Our starting design is an antibody Fv set against a bacterial DUF6966 domain-containing protein. All the structures and binding outcomes here come from computation, and none has been measured.

Target sequence: MILRETTDILREIELLLESCKVGYAVIPKKYREELEKLSSDDSSGNQSVLSEIKRNMFAGMGSLNDVWISEDNGHVVKDEVSVNKELERLRNKLRQILENY

Starting design: VH: DVQLQESGPSLVKPSQTLSLTCSVTGDSDGTNFWSWIRKFPGNRLEYMGYVDPKGDTLYNPSLKSRISITRDTSKNQYYLDLNSVTTEDTATYYCANFEGDYWGQGTLVTVSA VL: DIVLTQSPATLSVTPGNSVSLSCRASQSIGSSLHWYQQKSHESPRLLIKYASELESGIPSRFRGRGRGTRFRLSINSVETEDFGMYFCQQSYRGKFTFGGGTKLEIK

Folding the sequences together gives this model.
Amino acid sequence: MILRETTDILREIELLLESCKVGYAVIPKKYREELEKLSSDDSSGNQSVLSEIKRNMFAGMGSLNDVWISEDNGHVVKDEVSVNKELERLRNKLRQILENY
Amino acid sequence: DVQLQESGPSLVKPSQTLSLTCSVTGDSDGTNFWSWIRKFPGNRLEYMGYVDPKGDTLYNPSLKSRISITRDTSKNQYYLDLNSVTTEDTATYYCANFEGDYWGQGTLVTVSA
Amino acid sequence: DIVLTQSPATLSVTPGNSVSLSCRASQSIGSSLHWYQQKSHESPRLLIKYASELESGIPSRFRGRGRGTRFRLSINSVETEDFGMYFCQQSYRGKFTFGGGTKLEIK
């Protein structure tokens, strides 16, 4: 359940960022693909990837926490307020799932 | 284990192009962003820009007319070109990962007639 | 553009004493403030990320705190290997700038 929820959220983040040509989209894509390759029975492998997501996407400079979608950052944006509100929603949802992990 | 190393000329004449290479080893997944940073005499640091895994770049606005960051992913090499240099471009140049936890050793480039 | 102002420019300290270094942002940056150490002839070394998160391998005598516009790096019981330059850097909304640095030197 946490694995499927995490994969679904990563996909939503990936698609949102790709739709705006945000280069960070490669990171949620990477982790989504890694989780999709693992068997649900491989609890050690799944826990390793989930731990890496928590460490790398929510800590440090240039993590998901620093992503802002704007033309000034070189992105393709119709409604900057709307897309960043959606990004914040998805970021918070992923953070909350991983905190319960 | 990721390692970065800068290489290129240590002396460049004014008005020429400063060209540096960052060689990366130990990076296996191809999703990293790579940055160039420089340190001036007097210990001031300046973030110059980065290149992402798709080859797209973001540059410091103060350098935007003169800077180019490119890559050759088959060689795991990342390049800095800075056009029309002056003596004020004399600095130690670093490449680093986007997160700032891996840095090259730095290379001093002097711009002098 | 976000300007980071570090103070003092130079701080002289006797080993064993504690110090606090200041970084002020020209606008609120939440917790998107990081601290680096750079010793002579070395590359910058990440110490603190996101205002207060200690980087792996950094001694616990280093502590970061702050939010918004005012940030501090504290070093409890300074050791001889701690002397050098200290830089703050911000990453708010995908923009990166450095502060001017504080030199920590032996008194």

Binder residues carry H: for the heavy chain or L: for the light, numbered sequentially along each chain. Residues without a prefix are the target's.

The light chain cradles the target's loop around M61. L:H34, L:Q89, L:S91 and L:F96 surround that methionine, while L:K49 and L:Y50 cover neighbouring residues. D66 takes hydrogen bonds from L:S32, L:Y50, L:S91 and the backbone of L:G94. Further along, L:R93 rests against W68, and L:K95 forms a salt bridge with D72 and a hydrogen bond with N73.

The heavy chain meets a helix running from G23 to K30, using H:T31, H:F33, H:P53 and a salt bridge from H:D29 to K30. H:F98 lies against G62, and H:L58 against N73. Each step makes one or more swaps in the parent, the best design so far, and is compared with it.

Which direction does affinity for the target move with L:S91G?

Prediction: Downward. This CDR-L3 serine sits against M61 and hydrogen-bonds to D66. Glycine has no side chain for either job and only grazes D66, which probably explains the loss in this parent. The starting design stays.

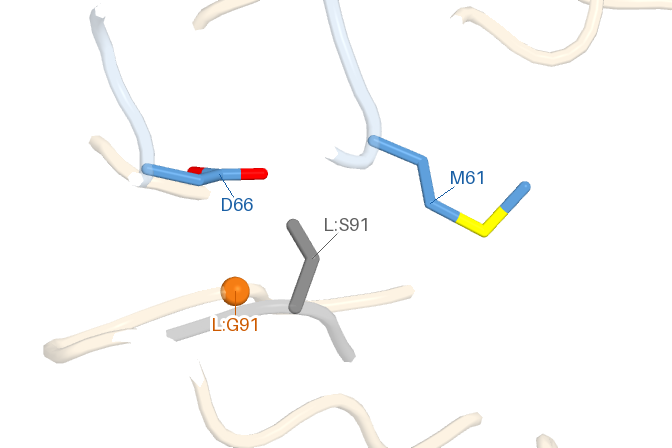
L:S91G with target M61 and D66; in all close-ups the old side chain is gray, the new one orange and the target's residues blue. Each close-up shows one of several predicted models, with close polar atoms joined by dashes; the text follows the consensus of the predictions, so the two can differ.

Should the L:S91Q variant bind the target worse than the parent?

Prediction: Yes, far worse. Glutamine can donate hydrogen bonds too, but it is much longer than serine, and the complex no longer has a reliable modelled arrangement. There are no new contacts to interpret, though crowding near M61 and D66 is a reasonable guess. We keep the serine.

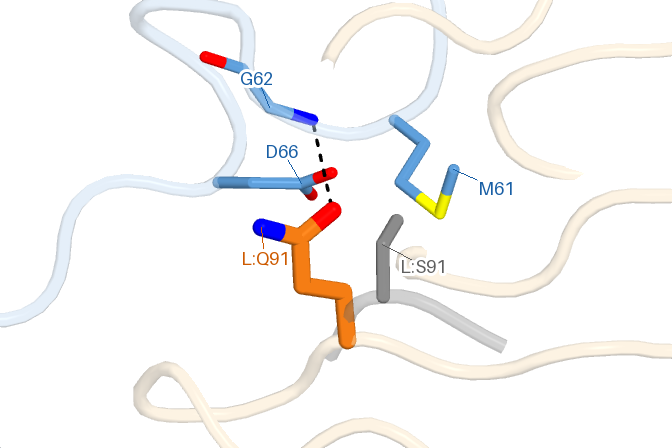
L:S91Q beside target M61, G62 and D66.

How would L:Y50Q change the binder's engagement with the target?

Prediction: It strengthens engagement. The CDR-L2 tyrosine lies against G60 and N65 and hydrogen-bonds to S63 and D66, whereas the slimmer, more flexible glutamine simply rests on A59. The contacts do not explain the gain, so a busier residue need not make a better design. L:Q50 joins the parent.

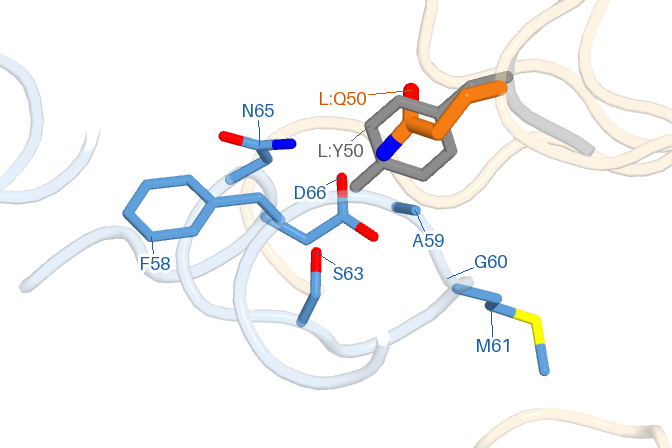
L:Y50Q with target F58, A59, G60, M61, S63, N65 and D66.

Is binding preserved, improved or reduced following H:F98L?

Prediction: Improved. In CDR-H3, the phenylalanine ring presses against G62, while leucine only brushes M61 and G62. A glycine leaves the target's backbone exposed, and a smaller hydrophobic side chain may fit beside it more comfortably than a rigid ring. H:L98 is carried forward.

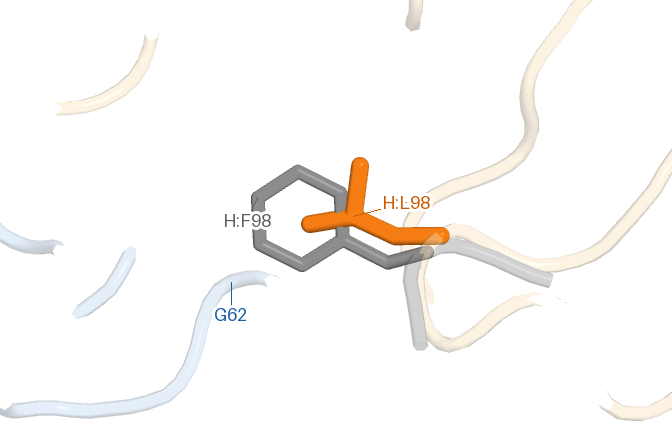
H:F98L next to target G62.

Rank H:T31I against the parent: which binds the target more strongly?

Prediction: The parent does. The CDR-H1 threonine nestles against V26 and K30, but isoleucine finds no lasting contact, and the salt bridge from H:D29 to K30 goes too. New contacts appear from H:F33 to Y24, L:H34 to G60 and L:K49 to A59, without making up the loss. The bulkier, nonpolar residue seems to shift this loop off the helix, and the swap is dropped.

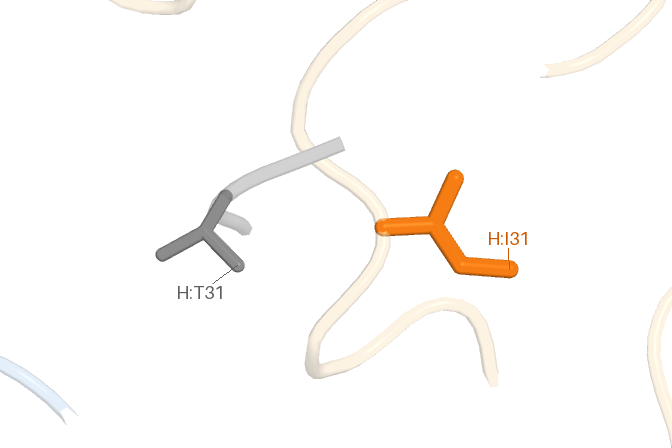
H:T31I, with the old binder laid onto the new pose and no target residue near enough to be drawn.

Which way does affinity move with H:L98I?

Prediction: Nowhere; it stays about where it is. Leucine lightly touches M61 and G62, and isoleucine lightly touches M61 alone. The two are equal in size and both hydrophobic, so the position of the branch appears to matter little at so loose a contact. The parent keeps leucine.

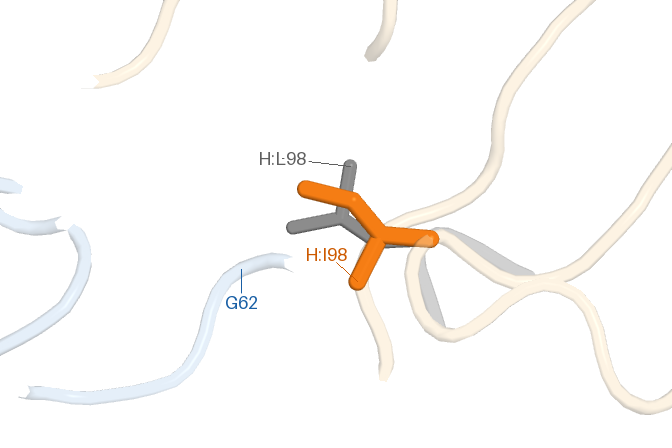
H:L98I next to target G62.

Would you expect L:R93G to bind worse than the parent?

Prediction: Yes, much worse. This CDR-L3 arginine lies against W68 and makes a backbone hydrogen bond with N73. With glycine, the binder cannot be placed on the target with any confidence. Losing the long side chain beside the tryptophan ring could be responsible, as could the extra flexibility glycine gives the loop. L:R93 stays.

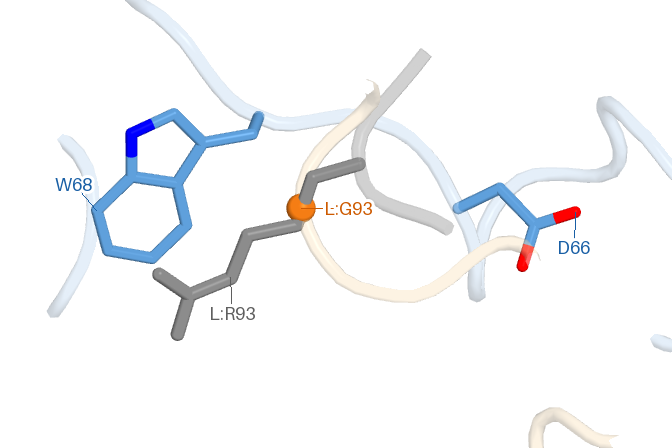
L:R93G with target D66 and W68.

How would H:F33Y/L:Q50H change engagement with the target?

Prediction: It weakens engagement. In CDR-H1, H:F33 lies against G23, and tyrosine trades that for a hydrogen bond to the backbone of Y24. L:H50 leaves A59 to touch and hydrogen-bond to N65, while L:H34 gains contact with G60. The new polar contacts do not rescue the pair, and this step alone cannot apportion the blame. Neither swap is kept.

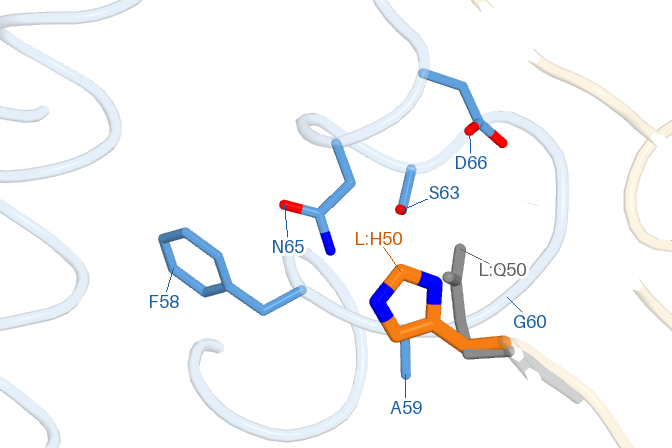
L:Q50H with target F58, A59, G60, S63, N65 and D66.

Is binding preserved, improved or reduced following L:Q50Y?

Prediction: Preserved, roughly. Where glutamine rests only on A59, the restored tyrosine spreads over A59, G60, N65 and D66 and hydrogen-bonds to S63, D66 and the G60 backbone. L:K49 also picks up A59. Glutamine's earlier advantage does not show now that H:L98 is present, so the preference looks dependent on context. With no gain, L:Q50 remains.

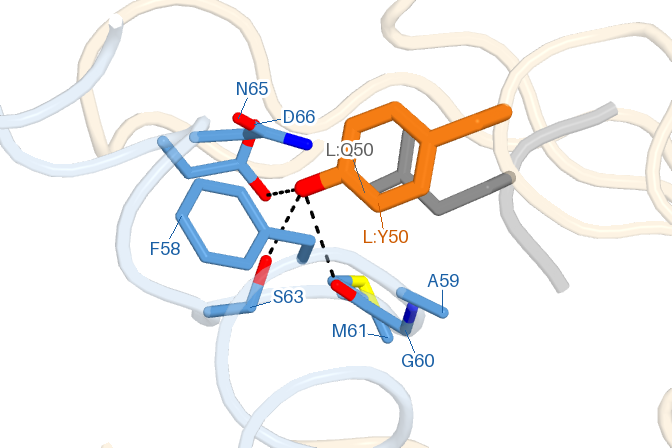
L:Q50Y with target F58, A59, G60, M61, S63, N65 and D66.

Between L:S32T and the parent, which binds more strongly?

Prediction: The parent. The CDR-L1 serine hydrogen-bonds to D66. Threonine also has a hydroxyl, yet it only skims N65 and D66, perhaps because its extra methyl turns that hydroxyl away from the carboxylate. Added contacts from L:H34 to G60 and L:K49 to A59 do not compensate, and serine stays.

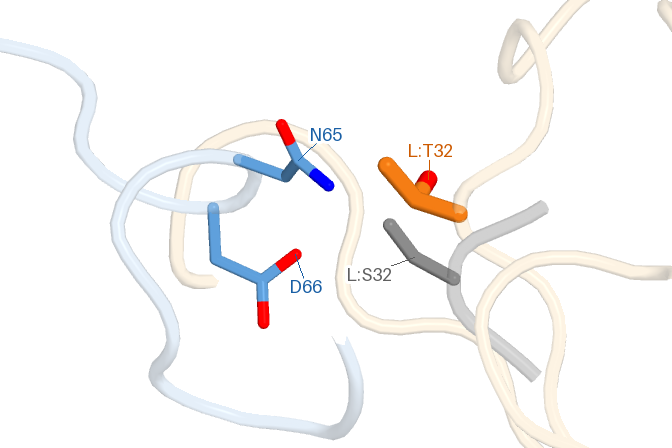
L:S32T beside target N65 and D66.

In which direction does H:D52L move affinity?

Prediction: Downward. The CDR-H2 aspartate only just reaches G23. Leucine makes fuller contact there, and H:F33 gains Y24, so the contacts offer no clear reason for the drop. Possibly the short, polar aspartate helps shape its own loop. It is retained.

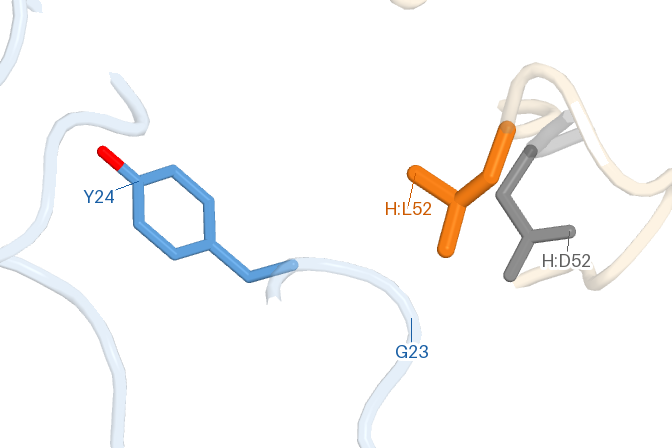
H:D52L with target G23 and Y24.

Should H:F33Y on its own bind worse than the parent?

Prediction: Yes, by a wide margin. Again the contact with G23 gives way to a hydrogen bond with the Y24 backbone, and this time L:Q50 gains one to the G60 backbone. The added hydroxyl may keep the ring from settling against the helix. This makes H:F33Y the likely liability in the earlier pair, where L:Q50H may even have softened the loss. Phenylalanine stays.

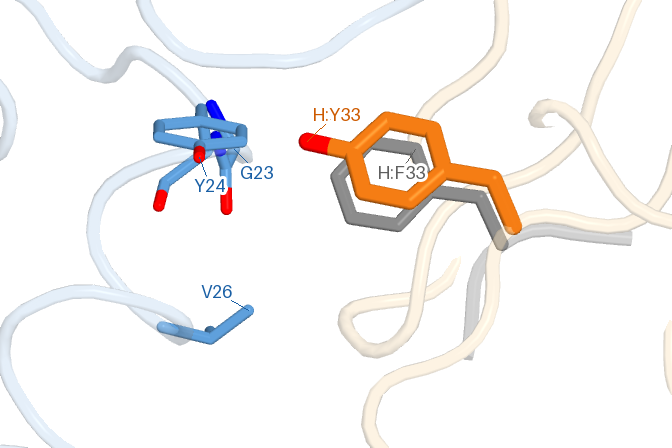
H:F33Y with target G23, Y24 and V26.

What would H:E99K do to the binder's engagement with the target?

Prediction: It strengthens engagement. The CDR-H3 glutamate merely grazes M61, while lysine reaches N56 and hydrogen-bonds to it. L:H34 also gains contact with G60, and L:Q50 a hydrogen bond to the G60 backbone. A long side chain ending in a positive hydrogen-bond donor plausibly suits the oxygen atoms here better than a carboxylate does. H:K99 enters the parent.

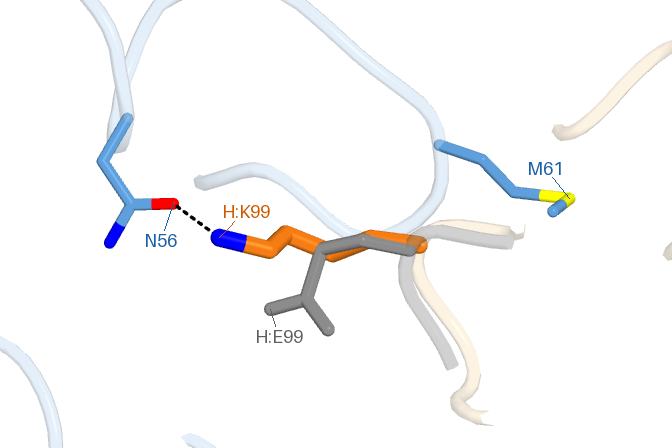
H:E99K with target N56 and M61.

Is binding preserved, improved or reduced following H:D52E/L:S91Y?

Prediction: Greatly reduced. H:E52 lies against G23 more fully than aspartate does. L:Y91 touches M61, G62 and D66 but lacks serine's hydrogen bond to D66. The backbone bond between L:G94 and D66 also disappears, as does the bond from L:K95 to N73. A ring pushing CDR-L3 out of place would fit the result with L:S91Q, but neither swap is tested alone. Both are discarded.

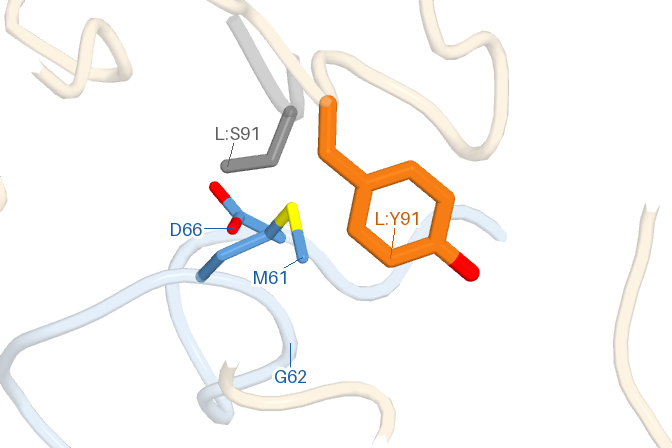
L:S91Y with target M61, G62 and D66.

Rank H:L58S/L:Q50Y against the parent: which binds more strongly?

Prediction: The parent binds more strongly. H:L58, in CDR-H2, leans on N73, and the shorter serine keeps no consistent contact. L:Y50 now touches only N65, giving up glutamine's contact with A59 and its hydrogen bond to the G60 backbone. Since L:Q50Y was neutral earlier, suspicion falls on the lost leucine, but the parent has changed since then and either swap could contribute. We keep neither.

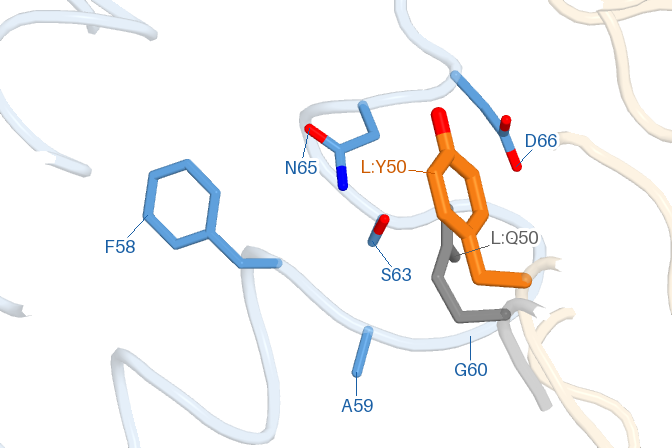
L:Q50Y with target F58, A59, G60, S63, N65 and D66.

Which direction does affinity move with L:H34T/L:S91G?

Prediction: Upward. In CDR-L1, L:H34 lies against G60 and M61, whereas threonine only brushes M61. L:G91 gives up serine's hydrogen bond and just skims M61 and D66, and L:Q50 loses its bond to the G60 backbone. In return, L:R93 forms a backbone-to-backbone hydrogen bond with D66, and L:F96 reaches G62.

Shrinking both residues may let the target's loop settle closer to CDR-L3. Recall that L:S91G alone was unfavorable in the starting design, and note that L:H34T is never tested alone, so the credit belongs to the pair in this parent. Both swaps are kept.

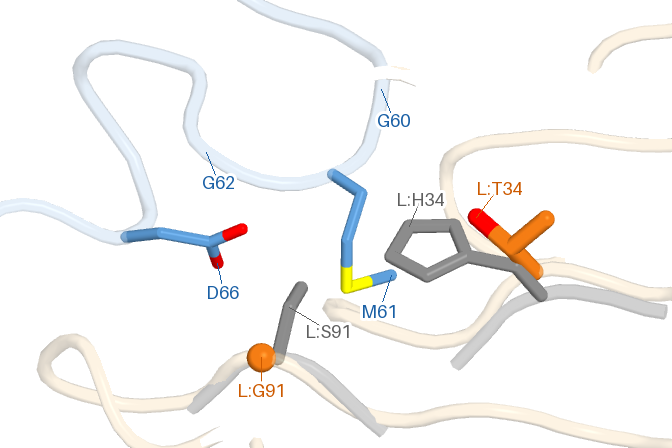
L:H34T/L:S91G with target G60, M61, G62 and D66.

That makes the best design overall the one carrying H:F98L/H:E99K/L:H34T/L:Y50Q/L:S91G. It is predicted to bind far better than the start, and its interface is modelled with confidence.

Final design: VH: DVQLQESGPSLVKPSQTLSLTCSVTGDSDGTNFWSWIRKFPGNRLEYMGYVDPKGDTLYNPSLKSRISITRDTSKNQYYLDLNSVTTEDTATYYCANLKGDYWGQGTLVTVSA VL: DIVLTQSPATLSVTPGNSVSLSCRASQSIGSSLTWYQQKSHESPRLLIKQASELESGIPSRFRGRGRGTRFRLSINSVETEDFGMYFCQQGYRGKFTFGGGTKLEIK

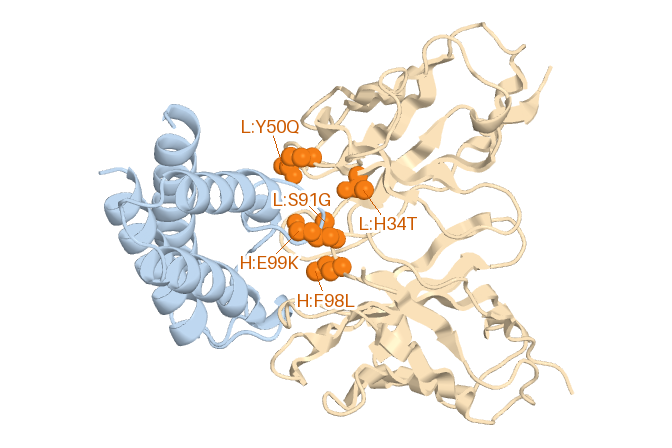
The whole final complex, with the target pale blue, the binder pale orange and the side chains that differ from the start as orange spheres.

So what does this target want from a binder? Around its A59 to G62 loop, the predictions favor a nonpolar lining with room to spare. L:Q89 and L:F96 cradle M61, L:K49 covers A59 and G60, and a medium aliphatic residue suits H:98. Small residues at L:34 and L:91 are favored as a pair, while both designs with a larger residue at L:91 fare very poorly. L:50 is more forgiving, with glutamine matching or beating tyrosine.

On the polar surface, the predictions favor well-placed donors: lysine at H:99 for N56 and the nearby backbone, serine rather than threonine at L:32 for D66, and the backbone of L:R93 and L:G94 for that same aspartate. Arginine at L:93 against W68 is strongly preferred to glycine. L:K95 at D72 and N73 and H:L58 at N73 complete this side, although neither is tested by itself.

Along the G23 to K30 helix, the predictions favor the starting residues: threonine at H:31, phenylalanine at H:33 and aspartate at H:52, with H:P53 against V26 and H:D29 paired with K30. They argue against extra bulk at H:31 or H:52 and against a hydroxyl on the H:33 ring. Throughout, they favor side chains that fit the space and preserve their neighbours' bonds over those that merely touch more of the target.